A phenylalanine, flanked by a tyrosine and several prolines, marked this site on the target, a SAM-dependent methyltransferase from Geothrix. A 65-residue minibinder was set against it. All structures and effects described here came from comparing computed models, and none was measured.

Target sequence: MTGHTPETLADPSRPPSVAFTLRPIGIVHQAPKKPVRPPKYFAPIQRATLELFRPYLPGLAGLYEGVELWVVTCHAPSGQVPADAWQGGDGVPGVFATTTVERPNPIEFLRARLVDIDRERGLLQVVGLDVEEGAALLDIRLATSPHHRLTRPGE

Starting binder: GFDDFEVNEDLTYGDGILLYSLSTGQYYRLSLPENYSKMSPEERRELIEYYAREMKEAEEAAAQQ

In silico complex, binder last:
Amino acid sequence: MTGHTPETLADPSRPPSVAFTLRPIGIVHQAPKKPVRPPKYFAPIQRATLELFRPYLPGLAGLYEGVELWVVTCHAPSGQVPADAWQGGDGVPGVFATTTVERPNPIEFLRARLVDIDRERGLLQVVGLDVEEGAALLDIRLATSPHHRLTRPGE
Amino acid sequence: GFDDFEVNEDLTYGDGILLYSLSTGQYYRLSLPENYSKMSPEERRELIEYYAREMKEAEEAAAQQ
Repeated sequence: MTGHTPETLADPSRPPSVAFTLRPIGIVHQAPKKPVRPPKYFAPIQRATLELFRPYLPGLAGLYEGVELWVVTCHAPSGQVPADAWQGGDGVPGVFATTTVERPNPIEFLRARLVDIDRERGLLQVVGLDVEEGAALLDIRLATSPHHRLTRPGE
Repeated sequence: GFDDFEVNEDLTYGDGILLYSLSTGQYYRLSLPENYSKMSPEERRELIEYYAREMKEAEEAAAQQ
């Protein structure tokens, strides 16, 4: 060691300096509006379009309408978040006890139902997804649900 | 049937079923009555047709504004 052990070693309170790059696979487009006044027994459902970039379209093989997805998005940073923004105190929970997007890695993962798929254009219509317009799409994964075995094509 | 709506009775969403409006491209969850599971297929179809017509009327009223 060089004799600068206390000052030249990684600060134990700081994470290792590891960085990696995630490449968006697409963009999320939120549907623009909801009905003003639905009748009783109806609730409007937020619709979004997942636009996949062309290189990733082969990955859609095996998805079908009716499946439930985990949709992984990244919030675009609006500015630098202070280092203490995620700690709790004074009746405020710490960031890991919240669902806020203002967190060390502003990733969201949400359940959504696939209701239409245009494989040639890479456009997936999903319902139940409410994120910022233009959010980066990082991943799509098939989600298991208790009703999954009841809604397969050709059954 | 559901002339202006697509309905898939096998696609549940929460406590109801999904309706897709062909005219507006909007999705709705239709909450179902407690006795829905005991209804005949014809009774279910008539119920859904009734509610779809109500939703169509609401969409038409909004479009007139």

The binder's second strand paired with the target backbone at Tyr41, Ala43 and Ile45, while its helix lay over target Pro39 and that phenylalanine, Phe42. Every change was made to the binder and judged against the reference, the best design up to that point.

## Design 1: Leu19 and Tyr51

The takeaway for p.Leu19Ile with p.Tyr51His: predicted binding improved. The smaller histidine ring still rested on target Tyr41 and Phe42, while Ile19 only grazed Phe42. Binder Leu11 and Leu18 gained contact with target Arg113 and Val127, respectively, and Gly25 lost its hydrogen bond to target Arg47. Neither change could be credited alone; both entered the reference.

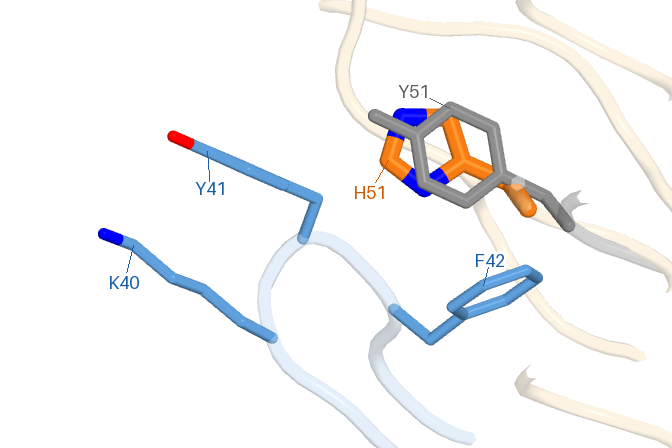
The p.Tyr51His change beside target Lys40, Tyr41 and Phe42, with the old side chain gray, the new one orange and target residues blue. The close-ups each come from a single predicted structure, whose polar contacts are dashed; a bond that most other predictions lack is treated as absent in the text.

## Design 2: Pro41

In the computational screen, p.Pro41Arg was predicted to leave binding about the same. Neither residue at this helix position made a lasting target contact, so the new charge presumably found no partner. The reference stood.

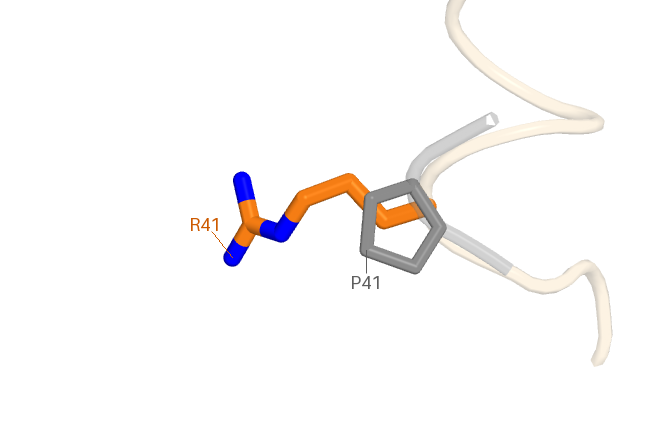
The p.Pro41Arg change, with no target residue near enough to draw.

## Design 3: Gln26, Leu30 and Glu54

Binding after p.Gln26Asn, p.Leu30Ala and p.Glu54Ser was predicted to fall sharply. The model could no longer place the binder reliably. Gln26 had lain against target Lys34, Leu30 against Tyr41 and Phe42, and Glu54 against Pro39. Shortening them together probably removed too much packing.

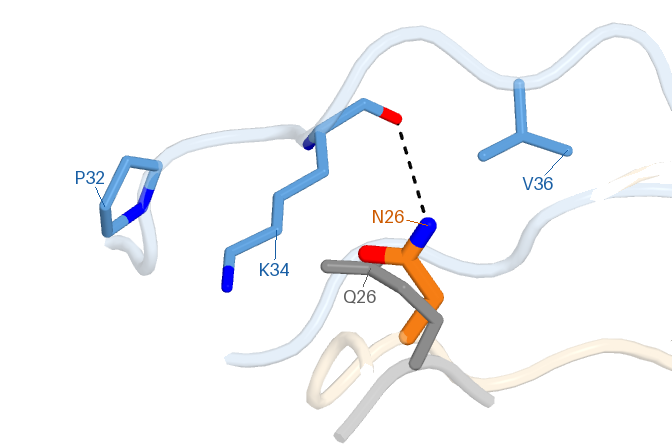
The p.Gln26Asn change near target Pro32, Lys34 and Val36.

## Design 4: Leu11, Tyr27 and Arg29

The variant carrying p.Leu11Trp, p.Tyr27Leu and p.Arg29Trp had far lower predicted affinity than the reference. No dependable complex emerged. Leu11 had touched target Arg113; on the pairing strand, Tyr27 had covered target Arg47, Val115 and Val127, and Arg29 had leaned on Ile45. Losing one ring and adding bulky ones nearby may have spoiled the fit.

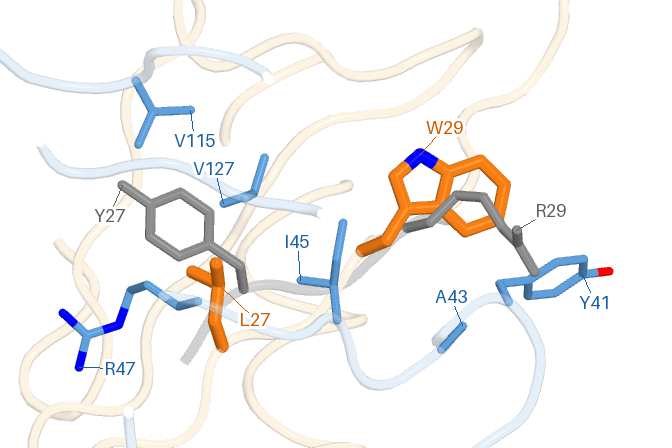
The p.Tyr27Leu and p.Arg29Trp changes among target Ile45, Arg47, Val115 and Val127.

## Design 5: Ala52 and Glu54

With p.Ala52Arg and p.Glu54Asp present, modelled binding was diminished. Arg52 lacked alanine's faint contact with target Phe42, while the shorter Asp54 still reached Pro39. Binder Tyr28 gained target Pro38, but Tyr13 left Arg113. These small shifts did not clearly explain the loss.

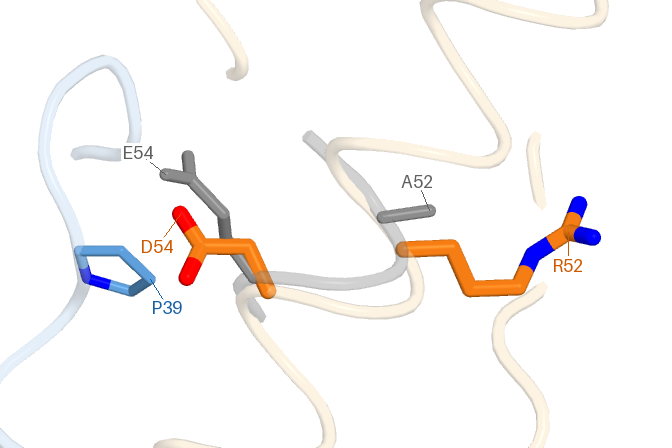
The p.Glu54Asp and p.Ala52Arg changes, shown with target Pro39.

## Design 6: Leu11, Thr24 and Glu59

Together, p.Leu11Phe, p.Thr24Ser and p.Glu59Ala greatly reduced predicted affinity. The binder's placement became uncertain. Thr24 and Glu59 had merely brushed target Lys34 and Val36, whereas Leu11 had sat against Arg113. A rigid aromatic ring may have fitted poorly there, as in design 4, though neither design isolated it.

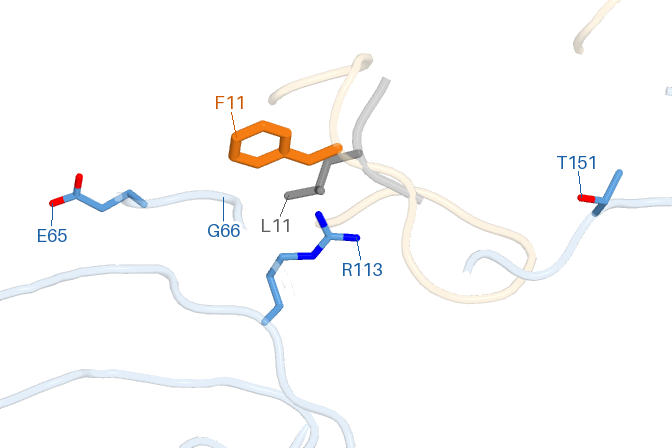
The p.Leu11Phe change near target Glu65, Gly66, Arg113 and Thr151.

## Design 7: Arg29 and Leu30

For p.Arg29Lys with p.Leu30Ser, the takeaway was a steep drop in predicted binding. No credible binding arrangement was found. Lysine preserved the charge of Arg29, which had rested on target Ile45. Serine was the likelier cause, since it put a small polar group where leucine had met the rings of target Tyr41 and Phe42.

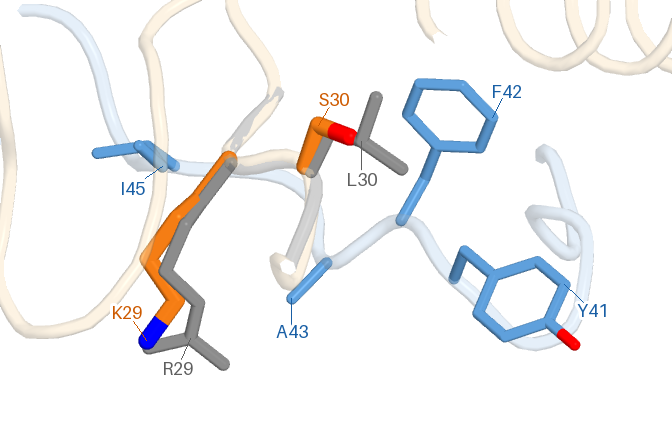
The p.Arg29Lys and p.Leu30Ser changes beside target Tyr41, Phe42, Ala43 and Ile45.

## Design 8: Asp10, Met55 and Ala58

In the screen, p.Asp10His, p.Met55Arg and p.Ala58Pro were predicted to weaken binding greatly. Position 10 stayed out of contact. Arg55 gave up methionine's hold on target Phe42, only skimming Pro39 and Lys40, and Pro58 lost alanine's contact with Pro39. The binder shifted, breaking the backbone pairing of its Ser31 with target Tyr41. A charge on a nonpolar patch and a helix-disrupting proline were both plausible causes.

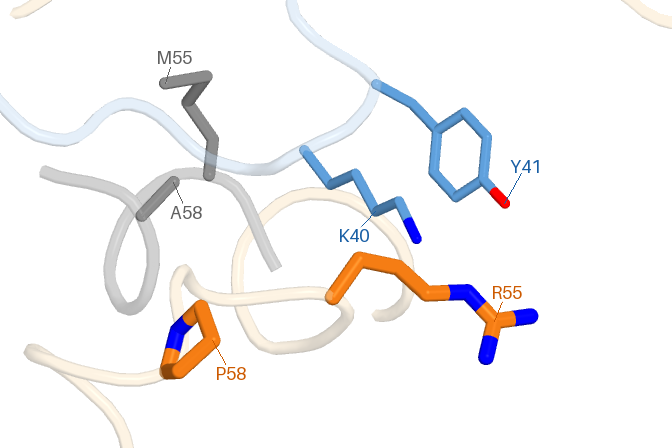
The p.Met55Arg and p.Ala58Pro changes near target Lys40 and Tyr41, with the old binder overlaid on the new pose.

## Design 9: Tyr27

Binding after p.Tyr27Met was computed to be weaker. Methionine kept the backbone hydrogen bonding to target Ile45 and packed against Ile45, Arg47 and Val127, but missed Val115. Binder Leu11 also left target Arg113, and gains elsewhere did not compensate. This lone change suggested that tyrosine's broad ring covered the patch better than a flexible chain.

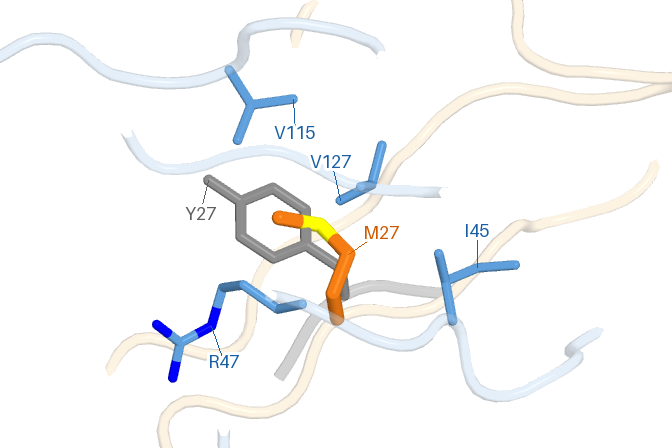
The p.Tyr27Met change among target Ile45, Arg47, Val115 and Val127.

## Design 10: His51 and Met55

The variant with p.His51Gln and p.Met55Phe fell below the reference in predicted affinity. Gln51 kept target Phe42 but lost Tyr41, and Phe55 met Pro39 and Phe42 as methionine had. Binder Glu54 and Ala62 lost target Pro39 and Val36, respectively, perhaps because the added bulk nudged the helix away.

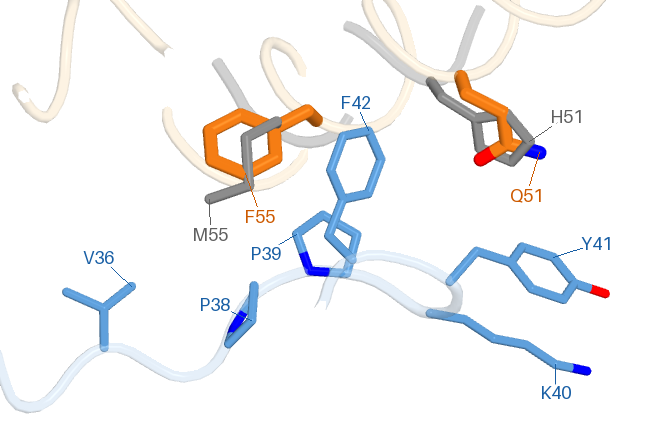
The p.Met55Phe and p.His51Gln changes near target Pro39, Tyr41 and Phe42.

## Design 11: Asn8, Arg29 and Ser31

In the presence of p.Asn8Lys, p.Arg29Asn and p.Ser31Asn, computed binding was much diminished. Both new asparagines preserved the strand pairing and packing, and Lys8 just reached target Val115. However, binder Leu11 and Tyr13 left target Arg113, and Leu18 left Val127. Lysine's positive charge may have unsettled the loop near the target's arginines.

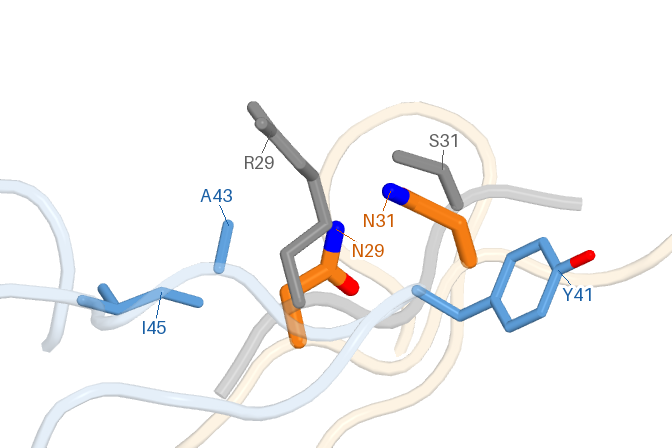
The p.Arg29Asn and p.Ser31Asn changes along target Tyr41, Ala43 and Ile45.

## Design 12: Gln26, Tyr28 and Leu30

The combination of p.Gln26Leu, p.Tyr28Glu and p.Leu30Met severely reduced predicted affinity. The model settled on no trustworthy complex. Gln26 had touched target Lys34, Tyr28 had spanned Phe42, Ala43 and Pro44, and Leu30 had met Tyr41 and Phe42. A carboxylate on that nonpolar surface was probably costly, although the effects were inseparable.

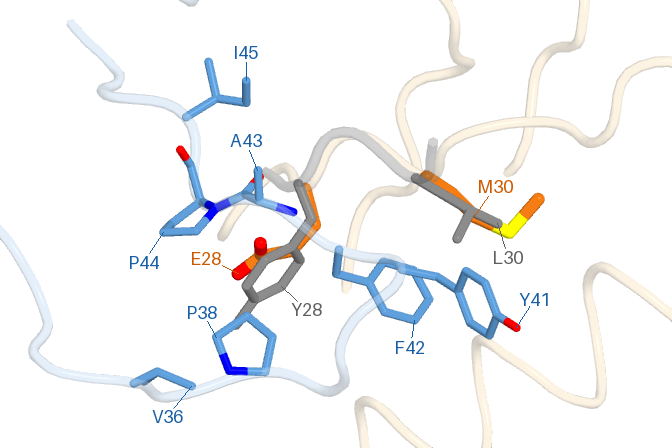
The p.Tyr28Glu and p.Leu30Met changes facing target Tyr41, Phe42, Ala43 and Pro44.

## Design 13: Thr12

The takeaway for p.Thr12Leu: modelled binding improved. This loop residue hydrogen-bonded to target Arg113 through its backbone both before and after, so the contacts did not explain the gain. Leu12 joined the reference.

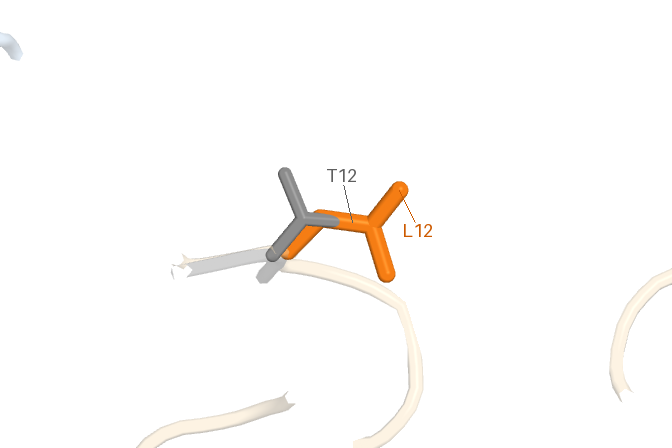
The p.Thr12Leu change, with no target residue within drawing range.

## Design 14: Leu18 and Tyr27

The screen predicted far weaker binding for p.Leu18Gln with p.Tyr27Trp. The binder could not be positioned with confidence. Both original residues had packed against target Val127. Glutamine brought polarity to that nonpolar spot, and tryptophan may have been too large for the space tyrosine had filled.

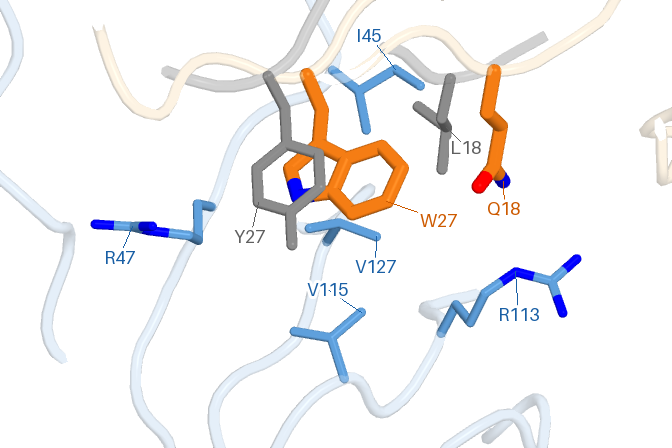
The p.Tyr27Trp and p.Leu18Gln changes near target Ile45, Arg47, Val115 and Val127.

## Design 15: Tyr28, Met55 and Ala58

Binding after p.Tyr28Phe, p.Met55Trp and p.Ala58Trp was predicted to be much weaker. Phe28 kept tyrosine's contacts. Trp55 added target Pro44, and Trp58 spread from Val36 to Pro39, hydrogen-bonding to the Arg37 backbone. Yet binder Leu30 lost target Tyr41. The large rings may have crowded the interface despite their extra contacts.

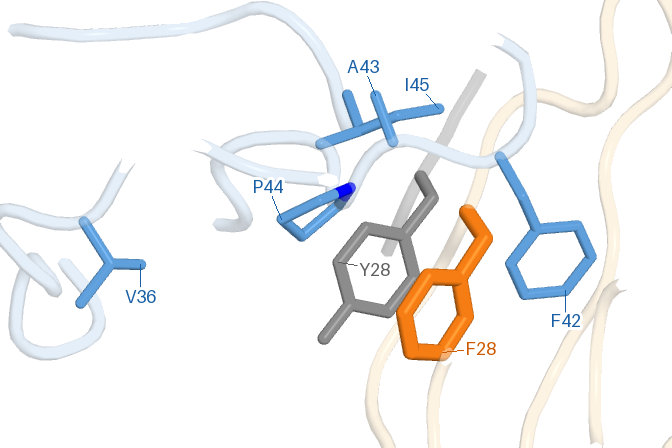
The p.Tyr28Phe change beside target Phe42, Ala43 and Pro44.

## Design 16: Asn8, Tyr20 and Met55

The variant bearing p.Asn8Asp, p.Tyr20Arg and p.Met55Leu exceeded the reference in predicted affinity. Asp8 formed a salt bridge with target Arg149, where asparagine had made no stable contact, and the unchanged binder Asp10 formed one with Arg152. Position 20 remained out of contact, while Leu55 retained target Pro39 and Phe42. Charge pairing was a plausible explanation, though no change was tested alone. All were kept.

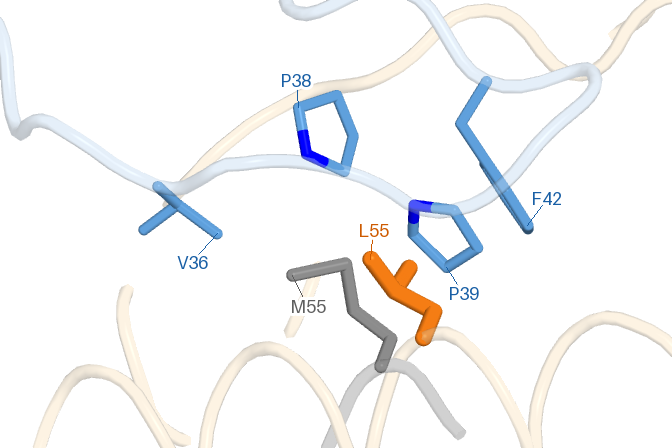
The p.Met55Leu change near target Val36, Pro38, Pro39 and Phe42.

## What the target wanted

Design 16 was the best overall, with a confidently modelled interface and far stronger predicted binding than the start. It carried p.Asn8Asp, p.Thr12Leu, p.Leu19Ile, p.Tyr20Arg, p.Tyr51His and p.Met55Leu.

Final binder: GFDDFEVDEDLLYGDGILIRSLSTGQYYRLSLPENYSKMSPEERRELIEYHARELKEAEEAAAQQ

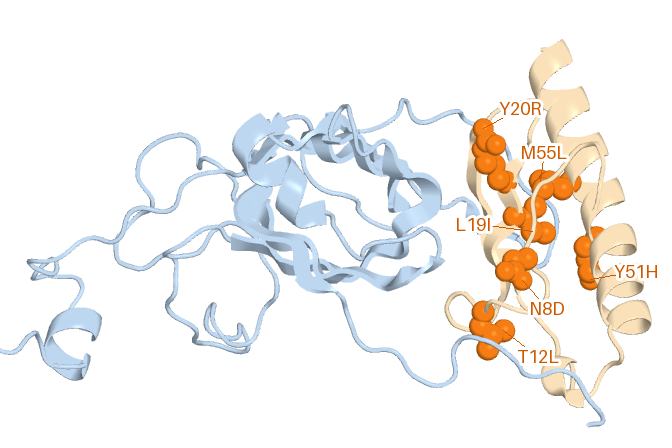
The whole final complex, with the target pale blue, the binder pale orange and side chains differing from the start as orange spheres.

The predictions favored a binder strand paired with target Tyr41, Ala43 and Ile45. Along it, they favored Tyr27 over target Arg47, Val115 and Val127, with Leu18 alongside, and an aromatic residue at 28 and leucine at 30 around target Phe42. On the helix, moderately sized His51 and Leu55 suited Phe42, and small Ala58 suited Pro39. In the binder's loop, they favored acidic residues at 8 and 10, facing target Arg149 and Arg152, and leucines at 11 and 12, which in the final model packed around target His148.

They disfavored replacing Tyr27 and, less certainly because those changes came in groups, replacing Leu30, putting charges on the Phe42 patch, adding large rings at 11, 55 or 58, and placing proline at 58.